Interviewer: A histidine sits between two cysteines at the edge of this site. It belongs to our target, a heavy-metal-associated domain-containing protein from Gemmatimonadota.

The target sequence is: MDTVTLHIEGMSCGHCVNAVNKALNGVEGAKVVSVQIGRAVVETAPDGPSVDRLVAAVDEAGYDATPTTA

The starting antibody Fv, numbered sequentially along each chain, is: VH: QVHLVQSGAEVKEPGSSVTVSCKASGGVFGISTISWVRQAPGQGLEWMGGIDLLLDTTTSAQRFQGRVTFTADESTTTVYMDLSSLRSDDTAVYYCARLFVKHNPKNPGTATKRFDSWGQGTLVTVSS VL: EIVMTQSPATLSLSSGERATLSCRASRSVGTNLAWYQQKPGQAPRLLIYDASKLATGFSARFAGSGSGTEFTLTISSLQSEDSAIYYCQQTERNGIITFGQGTKVEIK

Modelled complex:
């Protein structure tokens, strides 16, 4: 299992957290570890979704995501 | 990309009701707002209201309050618009559309909205 | 309710000409304004969002501008496939949505 951390802009409330959580869990092969304002952590299967797929899912929820390298 | 496919055309009698379905695919159903917009022959677009699937709440334009109901079935990713007490001036093409909300990265809590995906439309004809 | 007023009602131009469509809001909507293109027998398509951003699938010949109460859609070189009705649309903070009455663009 790989772990991906996303920085997320535009989040301001609990509804934002729920929306991002639902969007990321909607990606096949992704398991959301945590979502908080500004940040999400996702586990992916070895043959699972790309980081770009996860970023696209957050974009579909109306927020901007960038992967972190640290 | 959200795709919206609507049920087929209907011919109705005055005083009856109609239900138009809108099946969504390609996006995350439970975080969308699905709205309904109608267009009478030769006329402009008229917003009717919609359903916020994240909050499970509905909004109706005032002129349709008491006559329109919006519901959803998550298992089939389908929303429904039910319009009752039909009259001849309800003859129109009824569209479902996804209202996309984009949150401002610099000012969280401000957002802009647009209809970024539309169903093909459903003609409802109410006989005179 | 914010009233959206479009002008002109009909714009008849030759192919290759520059089309200018206006949309006025009765109160400020900031940049929360969208434009839609609708061809006969088709659903509307999102063309411009946030007043000036071009939607996927449209040529850069289309440009939106404006903020507050006055907005413009321009088509820099009118093509036959641009013949359509164009609607502006705003969303109030309370969730109320209104459309302009439309501008019909046609090729002479």
């Amino acid at each position: 299992m790989d772990t991906v951390t996303l920085h997320i802009e535009g989040m301001s409330c609990g509804h934002c957290v729920n929306a991002v959580n639902k969007a990321l869990n909607g990606v096949e092969g992704a398991k959301v570890v945590s979502v908080q304002i500004g940040r999400a952590v996702v586990e992916t299967a070895p043959d699972g979704p790309s980081v770009d797929r996860l970023v696209a899912a957050v974009d579909e929820a109306g927020y901007d995501a960038t992967p972190t390298t640290a | 990309q959200v795709h919206l496919v609507q049920s087929g055309a209907e011919v109705k009698e005055p005083g009856s009701s109609v239900t138009v379905s809108c099946k969504a695919s390609g996006g995350v159903f439970g975080i969308s707002t699905i709205s309904w917009v109608r267009q009478a022959p030769g006329q402009g677009l008229e917003w009717m209201g919609g359903i916020d699937l994240l909050l499970d709440t509905t909004t109706s334009a005032q002129r349709f309050q008491g006559r329109v109901t919006f519901t959803a079935d998550e298992s089939t990713t389908t929303v429904y618009m039910d319009l009752s007490s039909l009259r001849s001036d309800d003859t129109a093409v009824y569209y479902c559309a996804r209202l996309f909300v984009k949150h401002n990265p610099k000012n969280p809590g401000t957002a802009t909205k647009r209809f970024d995906s539309w169903g093909q439309g459903t003609l409802v004809t109410v006989s005179s | 309710e914010i009233v959206m007023t479009q002008s002109p009602a009909t714009l008849s131009l030759s192919s290759g000409e520059r089309a200018t469509l206006s949309c006025r809001a009765s109160r400020s909507v900031g940049t929360n304004l969208a434009w839609y293109q609708q061809k006969p027998g088709q659903a509307p398509r999102l063309l411009i969002y946030d007043a000036s951003k071009l939607a996927t699938g449209f040529s850069a010949r289309f440009a939106g501008s404006g903020s507050g109460t006055e907005f413009t859609l321009t088509i820099s070189s009118l093509q036959s496939e641009d013949s359509a009705i164009y609607y502006c649309q705003q969303t109030e903070r309370n969730g109320i949505i209104t459309f302009g009455q439309g501008t019909k663009v046609e090729i002479k």

How does the antibody meet it?

Designer: Every structure and outcome here comes from prediction, and no affinity has been measured. That histidine, target His15, lies on a helix covered by heavy-chain CDR-H1 and CDR-H2. CDR-H3 runs past target Glu60, Gly62, Tyr63 and Asp64. Each design is compared with the template, the best design so far.

Interviewer: What happens with heavy-chain Lys102 to Arg and His103 to Pro?

Designer: The calculation strongly disfavors the pair. In the template, Lys102 forms salt bridges with target Asp59 and Asp64, while His103 hydrogen-bonds to Tyr63 and pairs backbone to backbone with Gly62. The variant has no reliable placement. Proline lacks both histidine's ring and a backbone NH, so it is a plausible cause, though this design cannot separate the changes.

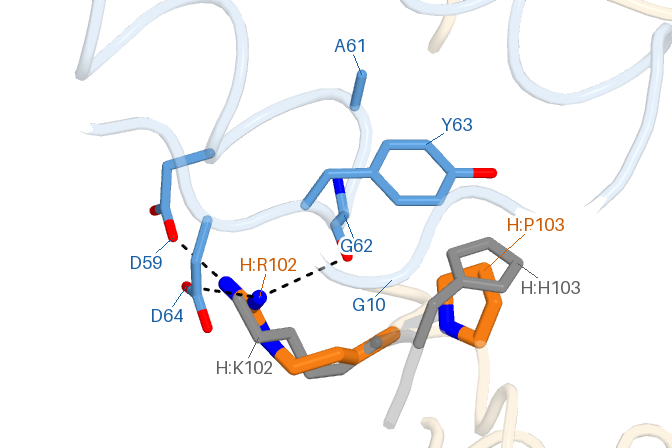
Heavy-chain Lys102 to Arg and His103 to Pro near target Asp59, Gly62, Tyr63 and Asp64, with old side chains gray, new ones orange and target residues blue. Dashes in these pictures mark polar contacts in a single prediction; some don't hold up in repeat predictions, and the text doesn't count them.

Interviewer: And heavy-chain Ser32 to Leu, in CDR-H1?

Designer: It is favored by the calculation and enters the template. Neither serine nor leucine touches the target consistently, so the contacts leave the gain unexplained.

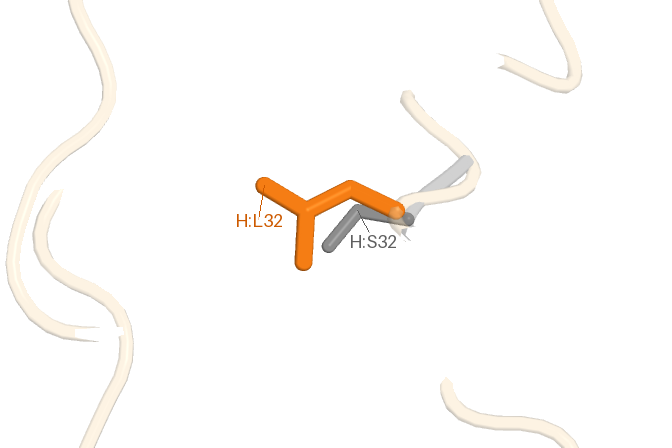
Heavy-chain Ser32 to Leu, with no target residue near enough to draw.

Interviewer: What about heavy-chain Gly30 to Leu, Phe100 to Trp, Pro105 to Phe and Gly109 to Ser?

Designer: That combination is heavily disfavored. Phe100 normally rests on target Glu60 and Gly62, Pro105 rests on Glu9, and the glycines graze Lys22 and Ser12. The variant cannot be placed with confidence. Every change adds bulk, so crowding or altered loop shape may be responsible.

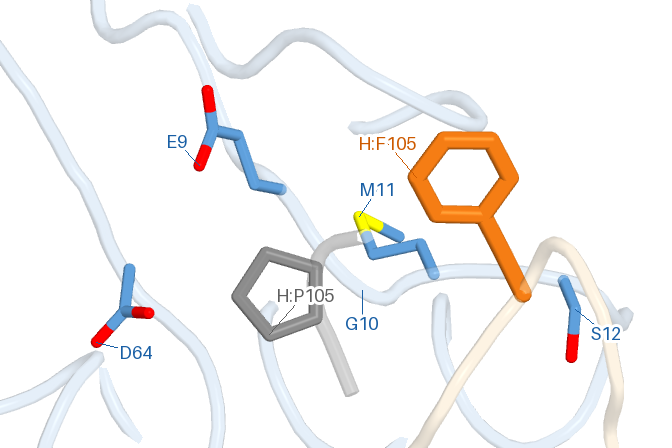
Heavy-chain Pro105 to Phe, laid onto the earlier design's pose, near target Glu9, Gly10, Ser12 and Asp64.

Interviewer: How do heavy-chain His103 to Met and Gly109 to Asn fare?

Designer: They are disfavored by the calculation. Met103 keeps the backbone bond to target Gly62 and still packs against Gly10 and Tyr63, but loses histidine's hydrogen bond to Tyr63. Asn109 drifts from Ser12. Heavy-chain Lys102 gains a bond to the Tyr63 backbone, apparently without compensating. Either change could carry the cost.

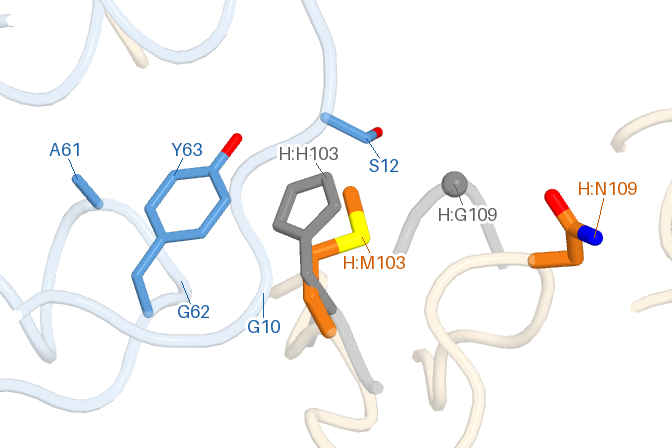
Heavy-chain His103 to Met and Gly109 to Asn near target Gly10, Ser12, Gly62 and Tyr63.

Interviewer: Suppose we take heavy-chain Leu54 to Tyr and Arg98 to Pro.

Designer: The result is strongly disfavored. Leu54 lies against target His15, Asn18 and Ala19, while Arg98 holds Glu60 through a salt bridge and a hydrogen bond to its backbone. No dependable pose emerges for the variant. Proline cannot supply that charge, and tyrosine may be too large against the helix.

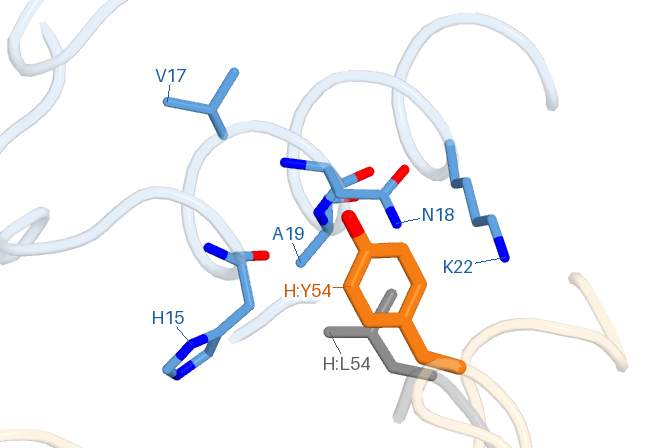
Heavy-chain Leu54 to Tyr, overlaid on the earlier design's pose, beside target His15, Asn18, Ala19 and Lys22.

Interviewer: What does heavy-chain Lys102 to Arg do alongside Gly109 to Arg?

Designer: The calculation disfavors this design. Arg102 retains the salt bridges to target Asp59 and Asp64 and adds hydrogen bonds to the Gly62 and Tyr63 backbones, while Arg109 makes no lasting contact. Since position 102 looks well accommodated, losing the glycine may be the problem, but neither change is isolated.

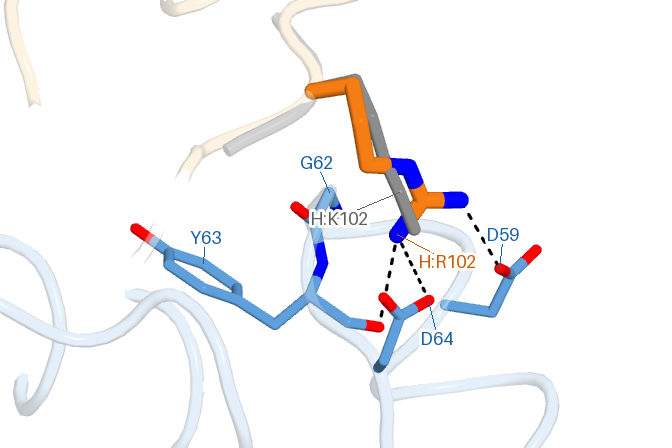
Heavy-chain Lys102 to Arg near target Asp59, Gly62, Tyr63 and Asp64.

Interviewer: And heavy-chain Ile31 to Leu, Phe100 to Arg, Lys102 to Arg and His103 to Pro?

Designer: Together they are sharply disfavored. Ile31 ordinarily nestles among target Ala19, Lys22 and Ala61, and the other positions line the stretch from Asp59 to Asp64. The variant's placement is uncertain. It includes the pair from the first design, so it says little about Leu31 or Arg100.

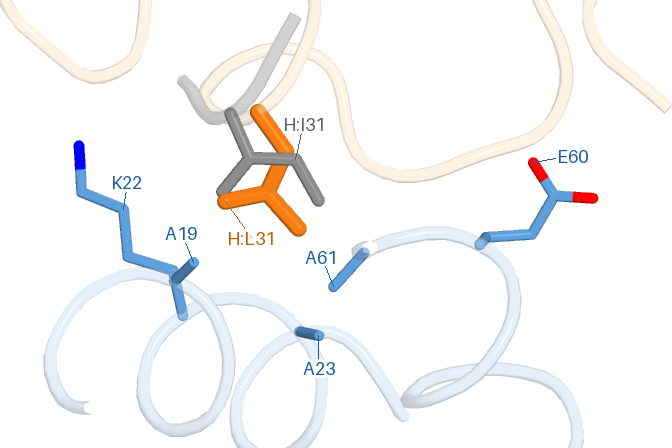
Heavy-chain Ile31 to Leu near target Ala19, Lys22, Ala23 and Ala61.

Interviewer: What about heavy-chain Ile31 to Val alone?

Designer: Valine is disfavored by the calculation. It still touches target Ala19 and Lys22 but no longer reaches Ala61, and heavy-chain Leu54 loses contact with His15. Isoleucine's extra carbon seems to let it span the gap between the target's helices.

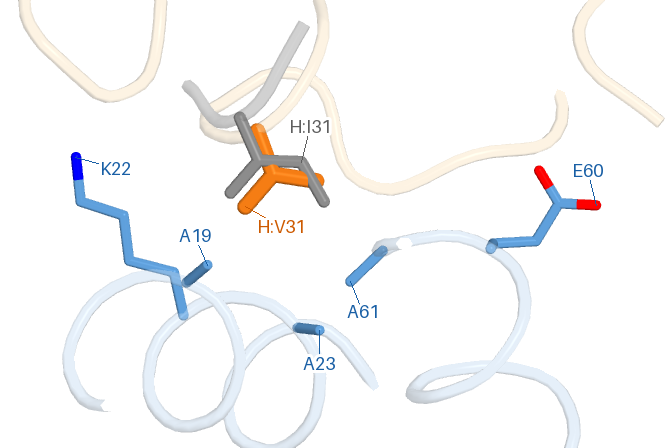
Heavy-chain Ile31 to Val beside target Ala19, Lys22 and Ala61.

Interviewer: Take heavy-chain Gly30 to Leu, Leu54 to Arg, Lys102 to Asn and Gly109 to Glu.

Designer: The calculation disfavors that set by a wide margin, and finds no convincing arrangement. Asn102 removes the charge facing target Asp59 and Asp64. Arg54 puts a positive charge where leucine covers the helix near Lys22, and both glycines give up their flexibility. Any of these could contribute.

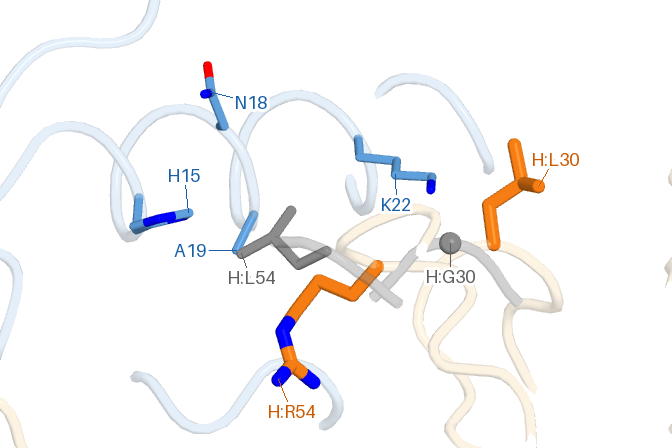
Heavy-chain Leu54 to Arg and Gly30 to Leu near target His15, Asn18, Ala19 and Lys22.

Interviewer: How about heavy-chain Val28 to Pro and Phe100 to Tyr?

Designer: They are neither favored nor disfavored, so the template stays. Pro28 touches target Ala23 where valine touches Lys22. Tyr100 preserves the packing on Glu60 and Gly62 and adds hydrogen bonds to Asp59. Exposed polar groups already bond with water, which may be why little is gained, or the changes may offset each other.

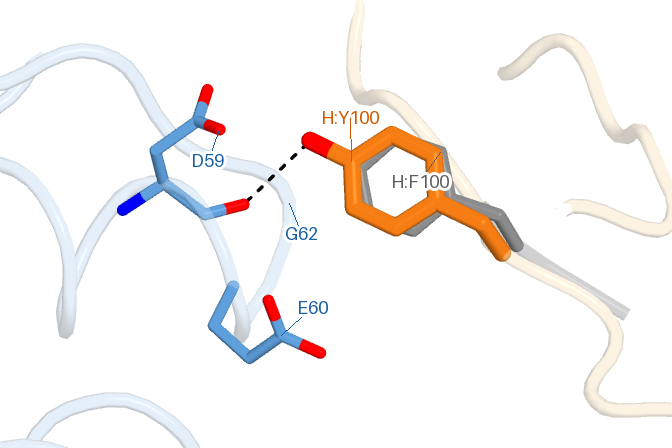
Heavy-chain Phe100 to Tyr beside target Asp59, Glu60 and Gly62.

Interviewer: And heavy-chain Val101 to Ile with Ala111 to Ile?

Designer: This pair is favored by the calculation, and both are carried forward. Position 101 only brushes target Ala61 and Gly62, before and after, and position 111 has no stable target contact. Heavy-chain Pro105, however, now packs against Asp64. The larger hydrophobic side chains may support CDR-H3 from within.

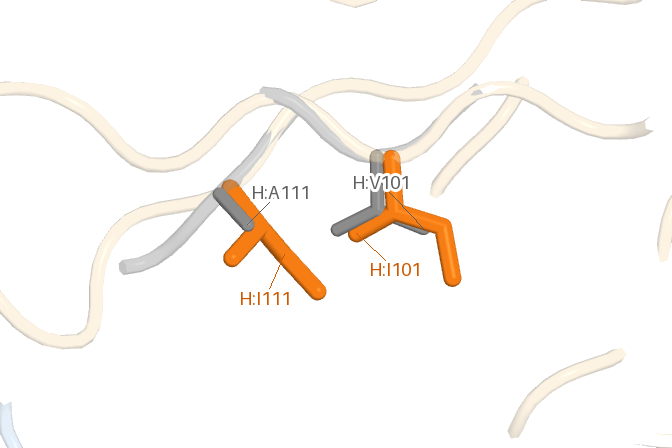
Heavy-chain Val101 to Ile and Ala111 to Ile, with no target residue within drawing range.

Interviewer: On that template, what about heavy-chain Phe100 to Arg, Ile101 to Val, Lys102 to Arg and His103 to Pro?

Designer: They are strongly disfavored. The template has Phe100 on target Glu60, Lys102 paired with Asp64, and His103 bonded to Gly62 and Tyr63, whereas the variant has no trustworthy pose. It undoes a retained change and repeats the Arg102 and Pro103 pairing, so the blame cannot be divided.

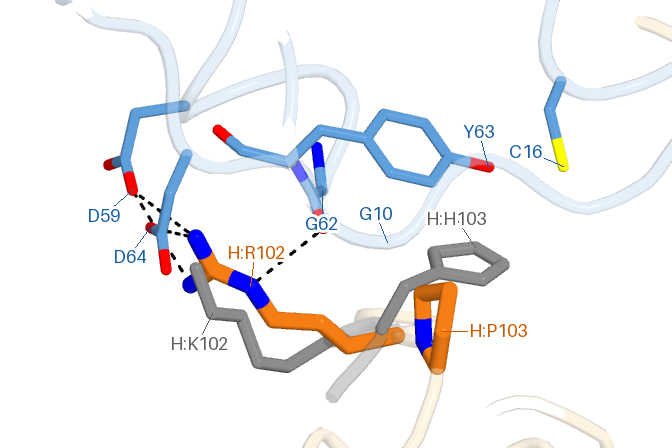
Heavy-chain His103 to Pro and Lys102 to Arg near target Gly10, Gly62, Tyr63 and Asp64.

Interviewer: What comes of heavy-chain Leu32 to His, Thr33 to Pro and Asn104 to Asp, plus light-chain Leu33 to Phe?

Designer: The calculation favors them, and all enter the template. Unlike leucine, His32 reaches the target, hydrogen-bonding to the Glu60 backbone and packing on Ala61. Heavy-chain Val28 and Ile31 gain contact with Ala23, and framework Glu74 forms a salt bridge with target Lys22. Asp104 skims Gly10, as asparagine does, while heavy-chain Pro33 and light-chain Phe33 make no regular contact. CDR-H1 appears better seated, but the credit belongs to the group.

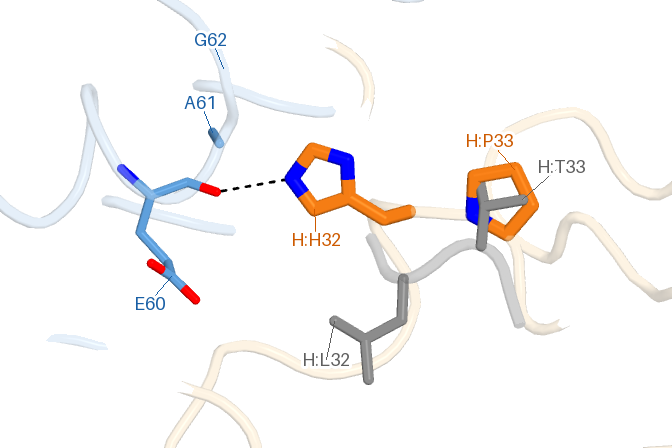
Heavy-chain Leu32 to His and Thr33 to Pro near target Glu60, Ala61 and Gly62.

Interviewer: What about heavy-chain Gly109 to Ile by itself?

Designer: It is disfavored. Glycine grazes target Gly10 and Ser12, and isoleucine grazes only Ser12, although heavy-chain Pro108 gains packing on Gly10. Those small shifts explain little. The loop may need glycine's backbone freedom, which would fit every other design that replaces it being disfavored too.

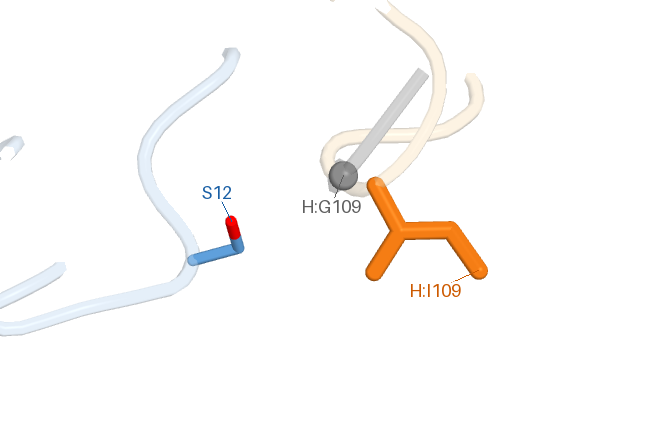
Heavy-chain Gly109 to Ile beside target Ser12.

Interviewer: And heavy-chain Gly30 to Tyr with Leu54 to Met?

Designer: The pair is disfavored by the calculation. Tyr30 packs against target Lys22, which glycine scarcely reaches, and Met54 adds Lys22 to leucine's contacts with Asn18 and Ala19. Meanwhile heavy-chain Glu74 loses its salt bridge to that lysine. The added packing may displace a more useful charge pair.

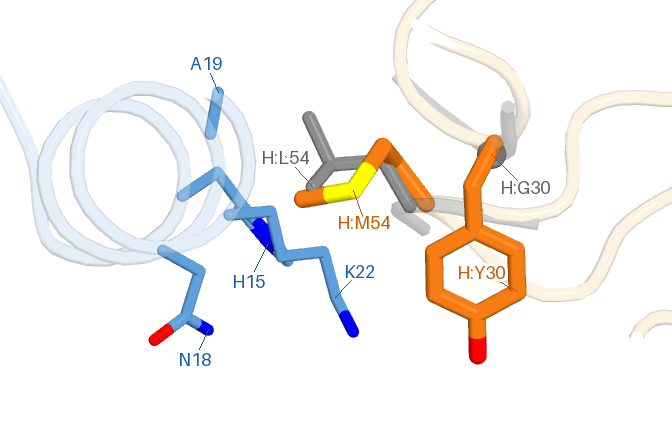
Heavy-chain Leu54 to Met and Gly30 to Tyr near target Asn18, Ala19 and Lys22.

Interviewer: What does heavy-chain His103 to Pro do alone?

Designer: The calculation strongly disfavors it. Histidine packs on target Gly10 and Tyr63 and hydrogen-bonds to Tyr63 and the Gly62 backbone; with proline, no credible pose remains. Methionine keeps the backbone pairing in a less heavily penalized design, which suggests that proline disrupts the main chain here. This change could account for the earlier results containing it.

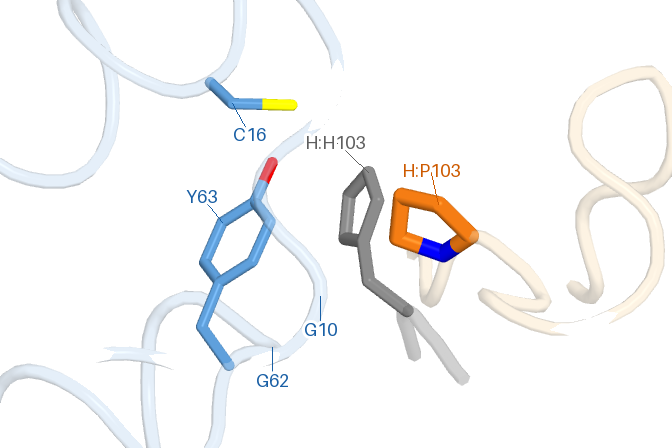
Heavy-chain His103 to Pro near target Gly10, Cys16, Gly62 and Tyr63.

Interviewer: Which design stands best overall?

Designer: The one with heavy-chain His32, Pro33, Ile101, Asp104 and Ile111 and light-chain Phe33. It is strongly favored over the start, with a confidently predicted interface.

Its sequence is: VH: QVHLVQSGAEVKEPGSSVTVSCKASGGVFGIHPISWVRQAPGQGLEWMGGIDLLLDTTTSAQRFQGRVTFTADESTTTVYMDLSSLRSDDTAVYYCARLFIKHDPKNPGTITKRFDSWGQGTLVTVSS VL: EIVMTQSPATLSLSSGERATLSCRASRSVGTNFAWYQQKPGQAPRLLIYDASKLATGFSARFAGSGSGTEFTLTISSLQSEDSAIYYCQQTERNGIITFGQGTKVEIK

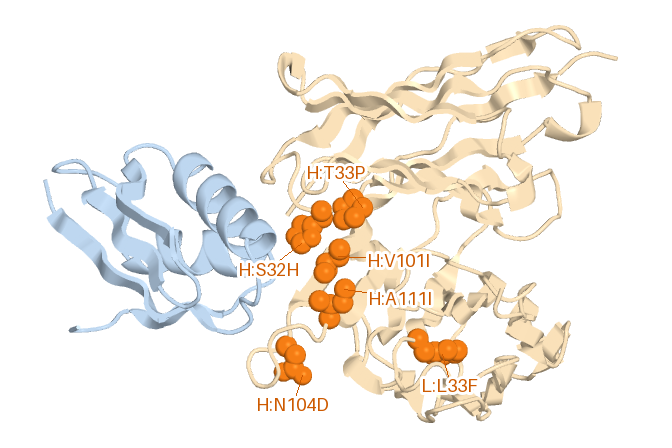
The final complex, with the target pale blue, the binder pale orange and side chains that differ from the start as orange spheres.

Interviewer: So what does this target want from a binder?

Designer: The predictions favor a heavy-chain interface built around His103, with its backbone paired to target Gly62 and its ring against Tyr63. Around it, they favor positive side chains at heavy-chain 98 and 102 for target Glu60 and Asp64, an aromatic ring at 100, and Pro105 against target Glu9 and Asp64.

Along the helices, the favored design has heavy-chain Ile31 spanning target Ala19 and Ala61, leucines at 54 and 55 covering Asn18, Ala19 and His15, His32 reaching the Glu60 backbone, and Glu74 pairing with Lys22. Positions with little direct contact also deserve attention.

The predictions argue against proline at heavy-chain 103, shortening Ile31 and replacing Gly109, and less certainly against crowding target Lys22. Extra contacts alone do not ensure better predicted binding.